# Side-chain recognition between a minibinder and a DnaA-like protein

The target was a DnaA-like protein from Pedobacter, or possibly one domain of it: MKPVHIMEMVAEVCGVTTADMQGASRLPDILFAKYITVMILTEDQTADSEIIALFPKHNRIGILYHCRDAFNDLILYNRLFKNWYLESIKRLGDD

The starting design was an 83-residue minibinder: SEEEEEAEEEGLTAEEAAEAIEDIKEKLKKYKETKKKSPEEAKEDRKELKDALYDFADQLGNDQEQWKAFRKLVFEVFKELRQ

Modelled complex:
């Protein structure tokens, strides 16, 4: 599955839009979708340049490092985040 | 901690997690072998593999090492599913 299609799928799971994820919003649902997307792409061995290309208005360090750090914290302690990640993984595996 | 009460918060013991990981690895191996012989039989093995993976996921708790192991295993499996 191409990186942009992974982002679209995660947006659908989280109930947000890709436009919101690519924008400046700091609403939790939108942040969660961004963190899940970046981590899935990382684990699927997507090149850092391809990941950054999905977020052209964002800071490079924020996308490559802050999203991954936030993911590692949330996956342990936030049930909604865990459930959205697992649903995203399930959809990825159905393809 | 109790075995299934609050499972999403307590997680698996190290022994239980190791057993689940080993089971998934065995199913992955079987899927890879079946895929070479019979694409039709591989469909059943594919489903069993995914079910085992998702059952393991549902039992994970607050253990960072188990989550790392799960994510590594997920993408190992998905690499094979996409071939």
């Amino acid at each position: 599955m191409k990186p942009v299609h992974i982002m679209e799928m995660v947006a659908e799971v989280c109930g947000v839009t890709t436009a919101d994820m690519q924008g400046a919003s700091r609403l939790p649902d939108i942040l969660f979708a961004k963190y899940i997307t970046v981590m899935i792409l990382t684990e699927d061995q997507t090149a850092d340049s391809e990941i950054i290309a999905l977020f052209p208005k964002h800071n490079r360090i924020g996308i490559l490092y802050h999203c991954r750090d936030a993911f590692n914290d949330l996956i342990l302690y936030n049930r909604l985040f865990k459930n959205w990640y697992l649903e995203s993984i399930k959809r990825l595996g159905d393809d | 901690s109790e075995e299934e009460e609050e499972a999403e918060e307590e997680g698996l013991t190290a022994e239980e997690a190791a057993e689940a990981i080993e089971d998934i690895k065995e199913k992955l191996k079987k899927y890879k072998e079946t895929k070479k012989k019979s694409p039709e039989e591989a469909k059943e093995d594919r489903k069993e593999l995914k079910d085992a993976l998702y059952d393991f996921a549902d039992q994970l708790g607050n253990d960072q090492e188990q989550w790392k192991a799960f994510r590594k295993l997920v993408f190992e499996v998905f690499k094979e599913l996409r071939q």

The target site was largely helical, with nonpolar residues such as Ile75, Leu76, Leu86, Ile89 and Leu92 accompanied by charged ones, including Glu43, Asp44 and Lys82. The binder met it mainly through helices 3 and 4 and the loop between them. All structures and binding effects here are model predictions, not experimental findings.

Each round began from the parent sequence, the best design up to that point.

## Round 1

According to the prediction, a variant with arginine in place of Asn62 and lysine in place of Arg82 bound better than the starting design. The longer side chain at binder loop position 62 reached target Leu76 as well as Tyr77. On helix 4, binder Lys82 gave up the arginine's salt bridge to target Asp44 and only grazed Leu92. Binder Gln64 gained a hydrogen bond to the backbone of target Asn72. These gains may have outweighed the lost ion pair, and both substitutions were kept.

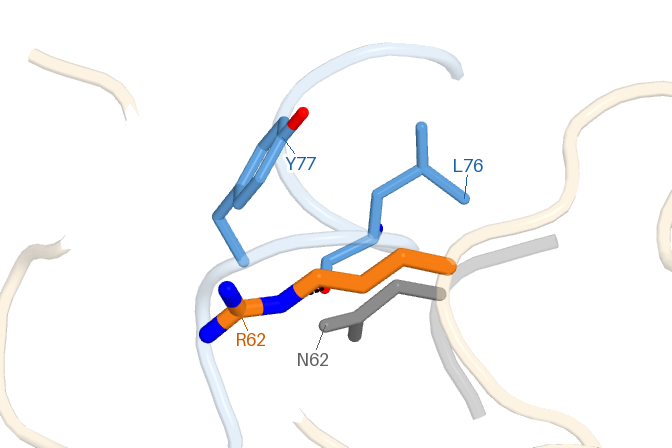
Arginine (orange) in place of binder Asn62 (gray), with target Leu76 and Tyr77 (blue). Only one of the repeated predictions is pictured each time, with dashes for its possible hydrogen bonds; a bond that most other predictions lack is treated as absent in the text.

## Round 2

With tyrosine in place of Trp67 and lysine in place of Leu81, both on helix 4, predicted binding strength seemed far lower than for the parent sequence. The smaller ring retained target Ile75 and Lys82 and added Leu76, but lost Tyr85 and Leu86. A new hydrogen bond from binder Lys81 to the backbone of target Leu92 apparently could not compensate.

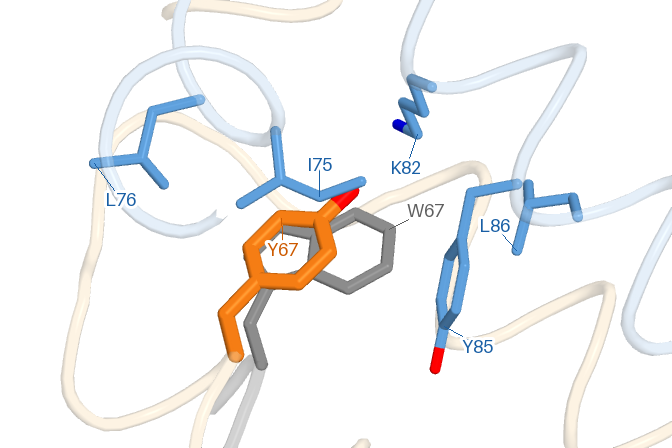
Tyrosine in place of binder Trp67, with target Ile75, Leu76, Lys82, Tyr85 and Leu86.

## Round 3

Per the model, aspartate in place of Arg62 and phenylalanine in place of Gln64 moved binding downward from the parent sequence. Binder Asp62 still lay against target Leu76 and Tyr77, while binder Phe64, early in helix 4, could not keep the hydrogen bond to target Asn72. The loop's reversed charge or the ring's bulk may have been responsible.

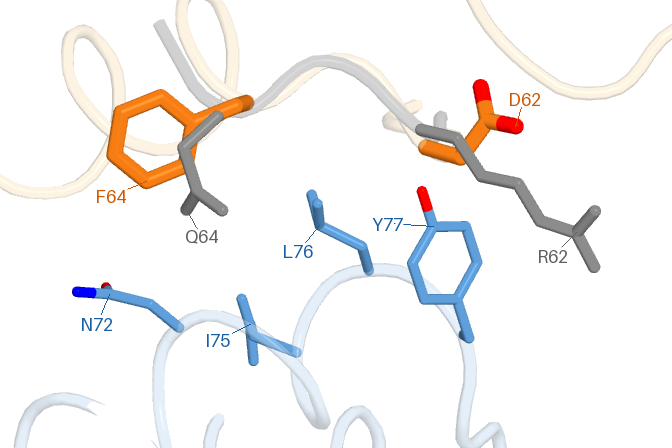
Aspartate and phenylalanine in place of binder Arg62 and Gln64, with target Asn72, Ile75, Leu76 and Tyr77.

## Round 4

Asparagine in place of Phe78, within helix 4, was predicted to disfavor binding. The ring had covered target Ile89, Leu92 and Gly93, whereas the amide made a hydrogen bond to the Ile89 backbone. Binder Lys50 also lost its bond to target Gly93. This patch seemed to prefer nonpolar cover.

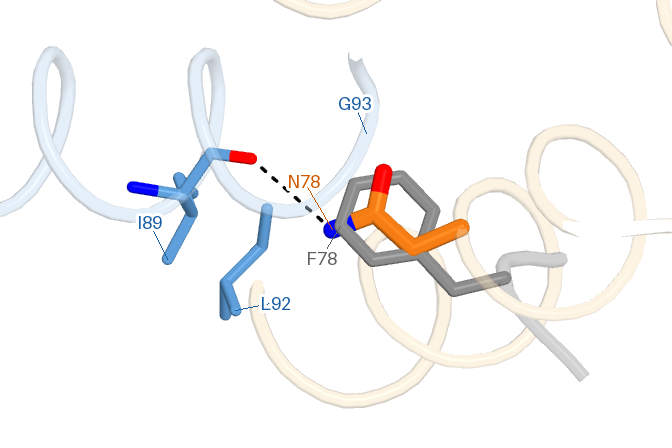
Asparagine in place of binder Phe78, with target Ile89, Leu92 and Gly93.

## Round 5

The variant with valine in place of Trp67 and methionine in place of Phe78 was predicted to bind far worse than the parent sequence. No reliable arrangement of the complex emerged. Removing rings that had spanned target Ile75, Tyr85, Leu86, Ile89 and Leu92 probably cost too much buried surface.

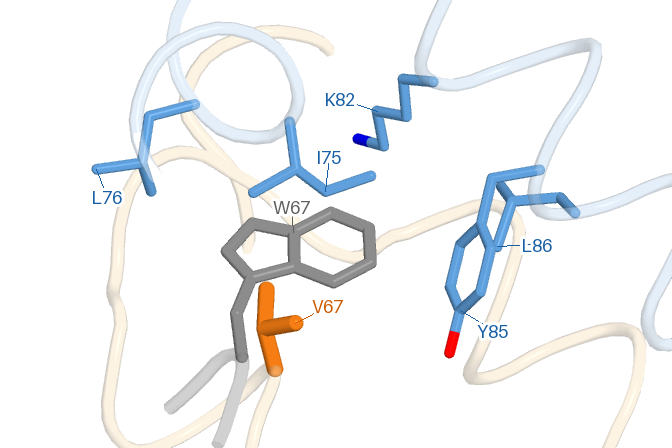
Valine in place of binder Trp67, with target Ile75, Leu76, Lys82, Tyr85 and Leu86.

## Round 6

With phenylalanine in place of Tyr54 and histidine in place of Phe70, computed binding strength seemed far below that of the parent sequence. Binder Tyr54, on helix 3, had rested on target Lys90, and binder Phe70, on helix 4, on target Leu86. The variant could not be placed with confidence. A polar ring facing leucine was a plausible cause, although the missing hydroxyl could have contributed.

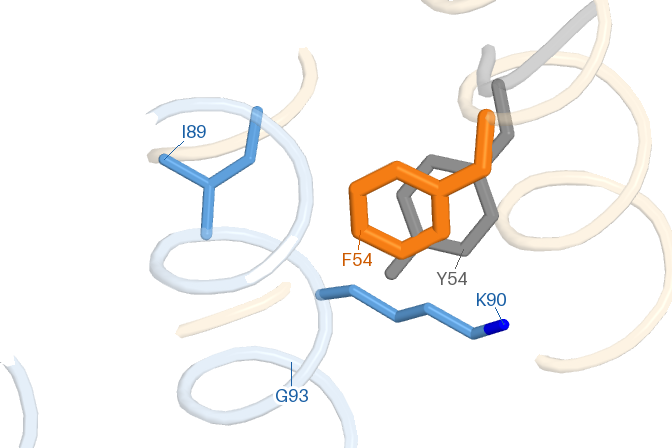
Phenylalanine in place of binder Tyr54, with target Ile89, Lys90 and Gly93.

## Round 7

Per the model, lysines in place of Glu9 and Arg71 moved binding sharply downward. The charge reversal on helix 1 removed a salt bridge to target Lys82. On helix 4, binder Lys71 kept target Phe71 and hydrogen-bonded to Asn72, but lost Tyr85 and the salt bridge to Glu43. Lysine shares arginine's charge but lacks its flat guanidinium group, which may have mattered here.

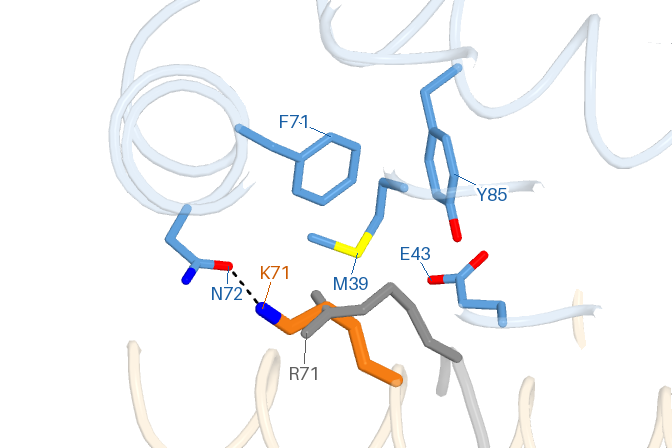
Lysine in place of binder Arg71, with target Glu43, Phe71, Asn72 and Tyr85.

## Round 8

Serine in place of Asp58, within helix 3, disfavored binding in the prediction. Both residues only brushed target Lys82 and Leu86, so the contacts did not explain the decline.

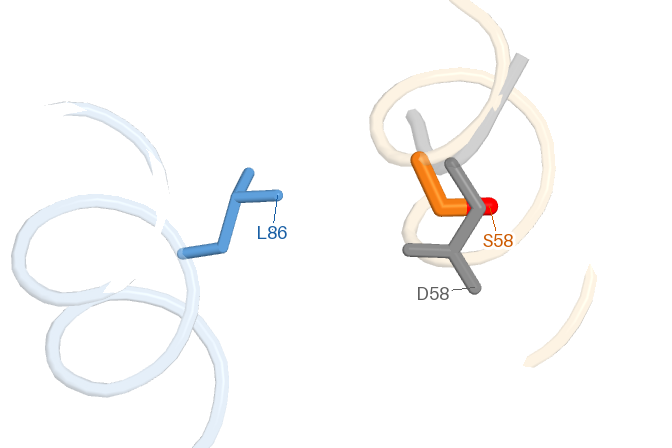
Serine in place of binder Asp58, with target Leu86.

## Round 9

According to the prediction, the variant with leucine in place of Gln64 and alanine in place of Val74 bound better than the parent sequence. Binder Leu64 lay against target Asn72 without the glutamine's hydrogen bond or its contact with target Leu76. Farther along helix 4, alanine no longer reached target Ile89. These losses did not explain the gain, though both new residues favor helix formation. Both were carried forward.

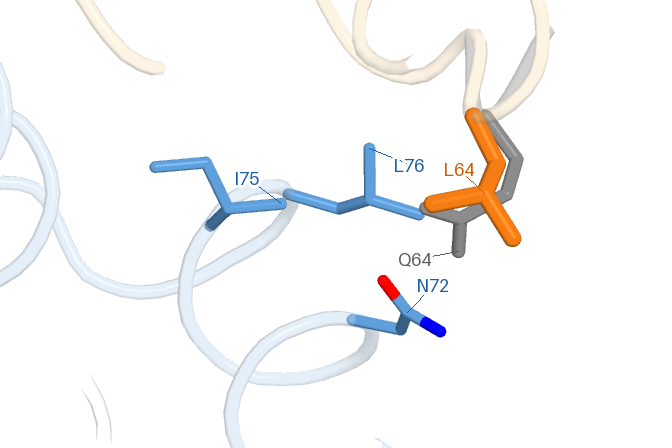
Leucine in place of binder Gln64, with target Asn72, Ile75 and Leu76.

## Round 10

With glycine in place of Ala57, on helix 3, predicted binding strength seemed higher than for the parent sequence. Contact with target Lys82 and Leu86 remained marginal, but the backbone of binder Asp58 gained a hydrogen bond to that lysine. Removing the methyl group may have allowed a closer approach. The glycine was retained.

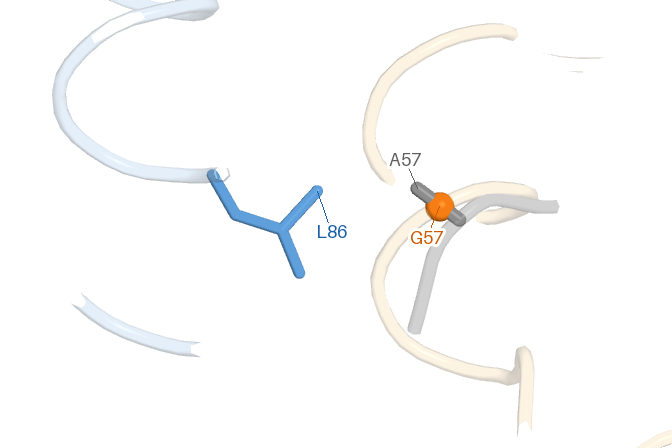
Glycine in place of binder Ala57, with target Leu86.

## Round 11

After lysine in place of Glu8 and glutamate in place of Lys79, modelled binding moved downward from the parent sequence. Neither original residue had engaged the target steadily. Now binder Lys8, on helix 1, skimmed target Lys82, and binder Glu79, on helix 4, approached target Asp44. Either pairing of like charges could have been costly.

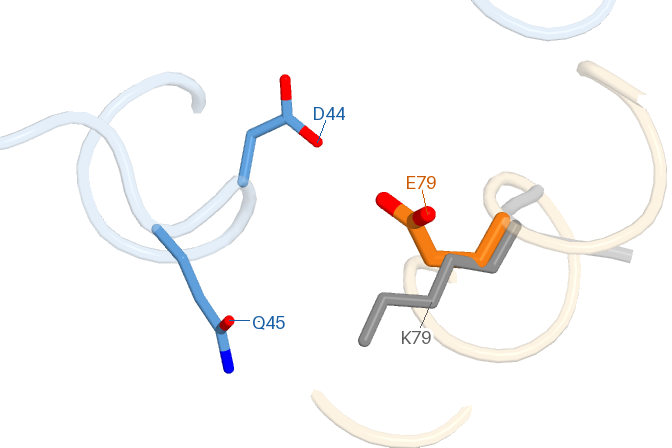
Glutamate in place of binder Lys79, with target Asp44 and Gln45.

## Round 12

Glutamate in place of Asp63 and methionine in place of Phe70 were together predicted to disfavor binding strongly. The loop residue remained at the fringe of target Leu76, while methionine scarcely reached target Leu86, where the ring had been seated. That loosening seemed the likelier cause.

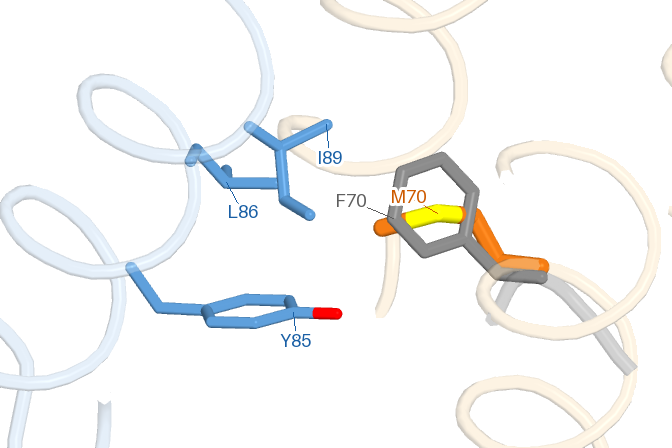
Methionine in place of binder Phe70, with target Tyr85, Leu86 and Ile89.

## Round 13

The variant with phenylalanine in place of Arg71 and leucine in place of Lys79 was predicted to bind worse than the parent sequence. The salt bridge to target Glu43 vanished, and the new ring settled among target Ile75, Lys82, Tyr85 and Leu86. The leucine only grazed target Asp44 and Leu92. The binder shifted, losing the backbone hydrogen bonds from its Asp58 and Leu60 to target Lys82. New nonpolar contact apparently did not repay these losses.

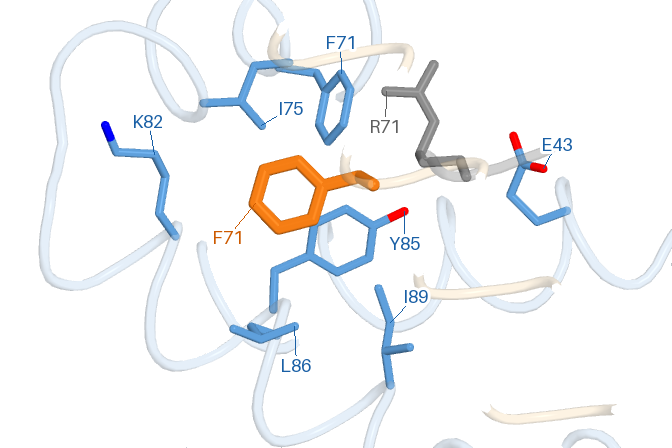
Phenylalanine in place of binder Arg71, with target Glu43, Ile75, Lys82, Tyr85 and Leu86.

## Round 14

With glutamate in place of Leu60 and histidine in place of Phe75, expected binding strength seemed far lower than for the parent sequence. The loop backbone at binder Leu60 had bonded to target Lys82, and binder Phe75, on helix 4, had nestled among target Ile40, Glu43, Asp44, Ile89 and Leu92. The new complex was too uncertain to interpret, and added polarity at either position could have been the cause.

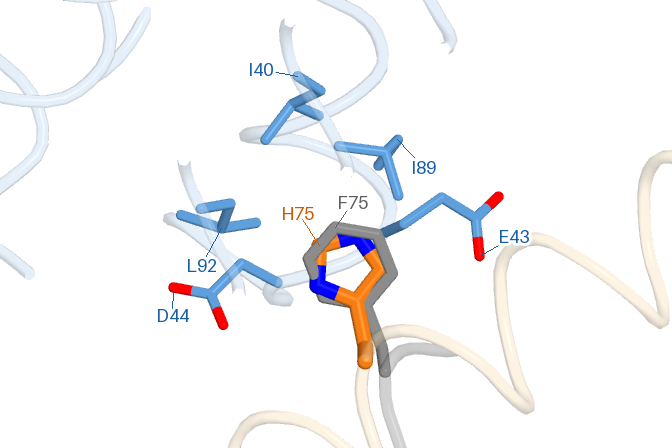
Histidine in place of binder Phe75, with target Ile40, Glu43, Asp44, Ile89 and Leu92.

## Round 15

Per the model, arginine in place of Lys72 and glutamine in place of Lys79 moved binding neither clearly up nor down. On helix 4, position 72 still only skirted target Glu43, and position 79 still had no lasting partner. The parent sequence stood.

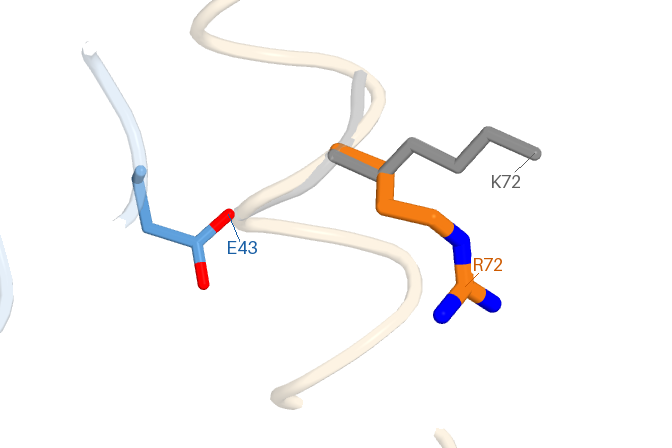
Arginine in place of binder Lys72, with target Glu43.

## Round 16

Glutamate in place of Lys79, this time alone, had a roughly neutral influence on predicted binding and was not adopted. Neither side chain held a steady target contact. The decline in round 11 therefore probably involved binder Lys8, alone or in combination.

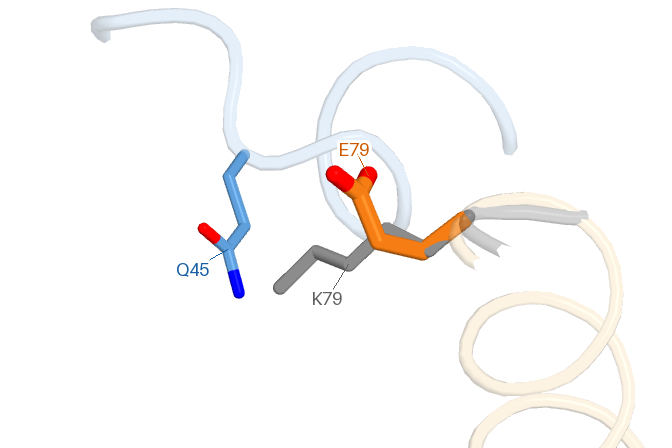
Glutamate in place of binder Lys79, with target Gln45.

## Round 17

According to the prediction, the variant with leucine in place of Phe70 bound far worse than the parent sequence. Leucine made only glancing contact with target Leu86, and binder Phe75 lost target Ile89. Gains along helix 3, including a salt bridge from binder Asp51 to target Lys90, did not compensate. Position 70 appeared to need the ring's size and shape as well as its hydrophobicity.

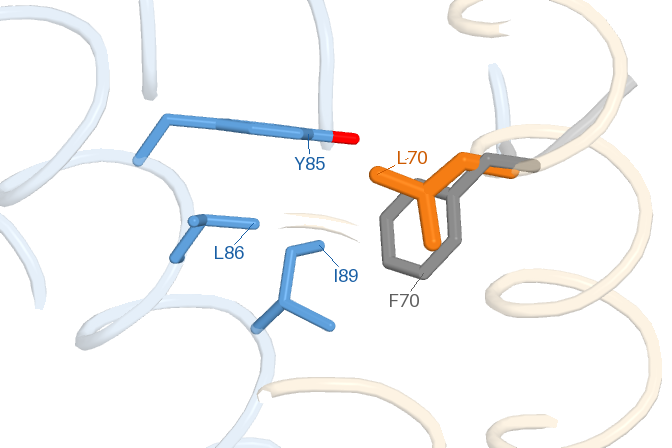
Leucine in place of binder Phe70, with target Tyr85, Leu86 and Ile89.

## Round 18

With lysine in place of Arg46 and leucine in place of Phe78, predicted binding strength seemed higher than for the parent sequence. Position 46, on helix 3, lost a faint contact with target Asp95, while the leucine kept target Leu92 but released Ile89 and Gly93. The contacts offered no clear reason for the improvement. Both substitutions were kept.

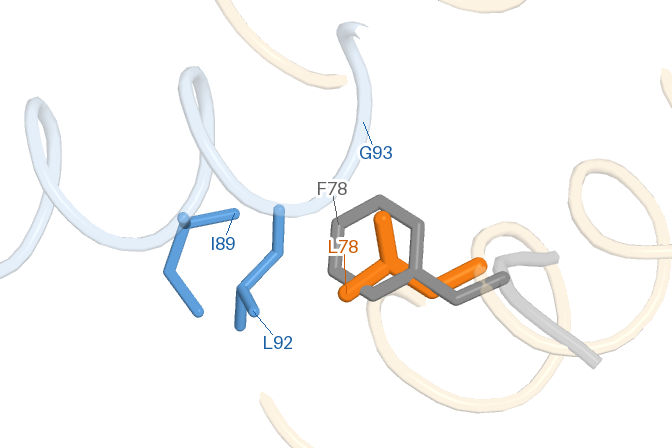
Leucine in place of binder Phe78, with target Ile89, Leu92 and Gly93.

## The final design and the target's preferences

The best design combined the substitutions of rounds 1, 9, 10 and 18. Its complex was modelled with confidence, and it was predicted to bind far better than the starting design.

Its sequence was: SEEEEEAEEEGLTAEEAAEAIEDIKEKLKKYKETKKKSPEEAKEDKKELKDALYDFGDQLGRDLEQWKAFRKLAFEVLKELKQ

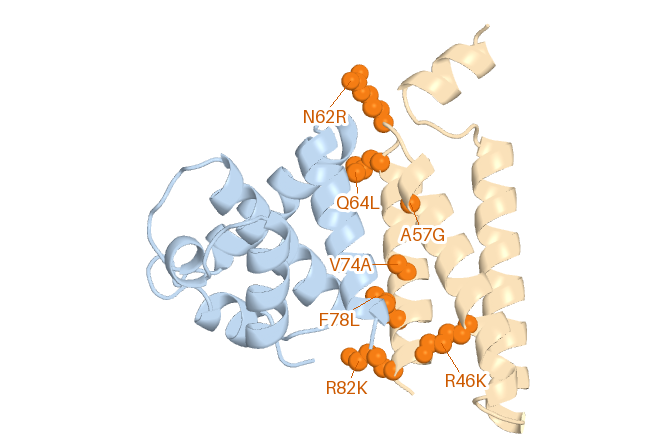
The final complex, with the target pale blue, the binder pale orange and side chains that differ from the start as orange spheres.

The predictions favored an aromatic face on binder helix 4: Trp67 across target Ile75, Lys82, Tyr85 and Leu86; Phe70 against target Tyr85 and Leu86; and Phe75 among target Ile40, Ile89 and Leu92. The evidence was clearest for binder Phe70, the only one of these replaced alone. Binder position 78 seemed to need a nonpolar side chain against target Leu92, though not necessarily a ring.

Around this core, the predictions favored binder Arg71 paired with target Glu43. Target Lys82 was met by the binder backbone at positions 58 and 60, apparently helped by glycine at 57, and by an acidic side chain, in the final design binder Glu10, which also paired with target Arg79. Aspartate was preferred to serine at binder position 58, whereas position 79 tolerated a charge reversal. The other retained substitutions came in pairs and could not be credited individually.

The predictions argued against shrinking the core rings or making them polar, giving up the salt bridge to target Glu43, and bringing positive charge toward target Lys82.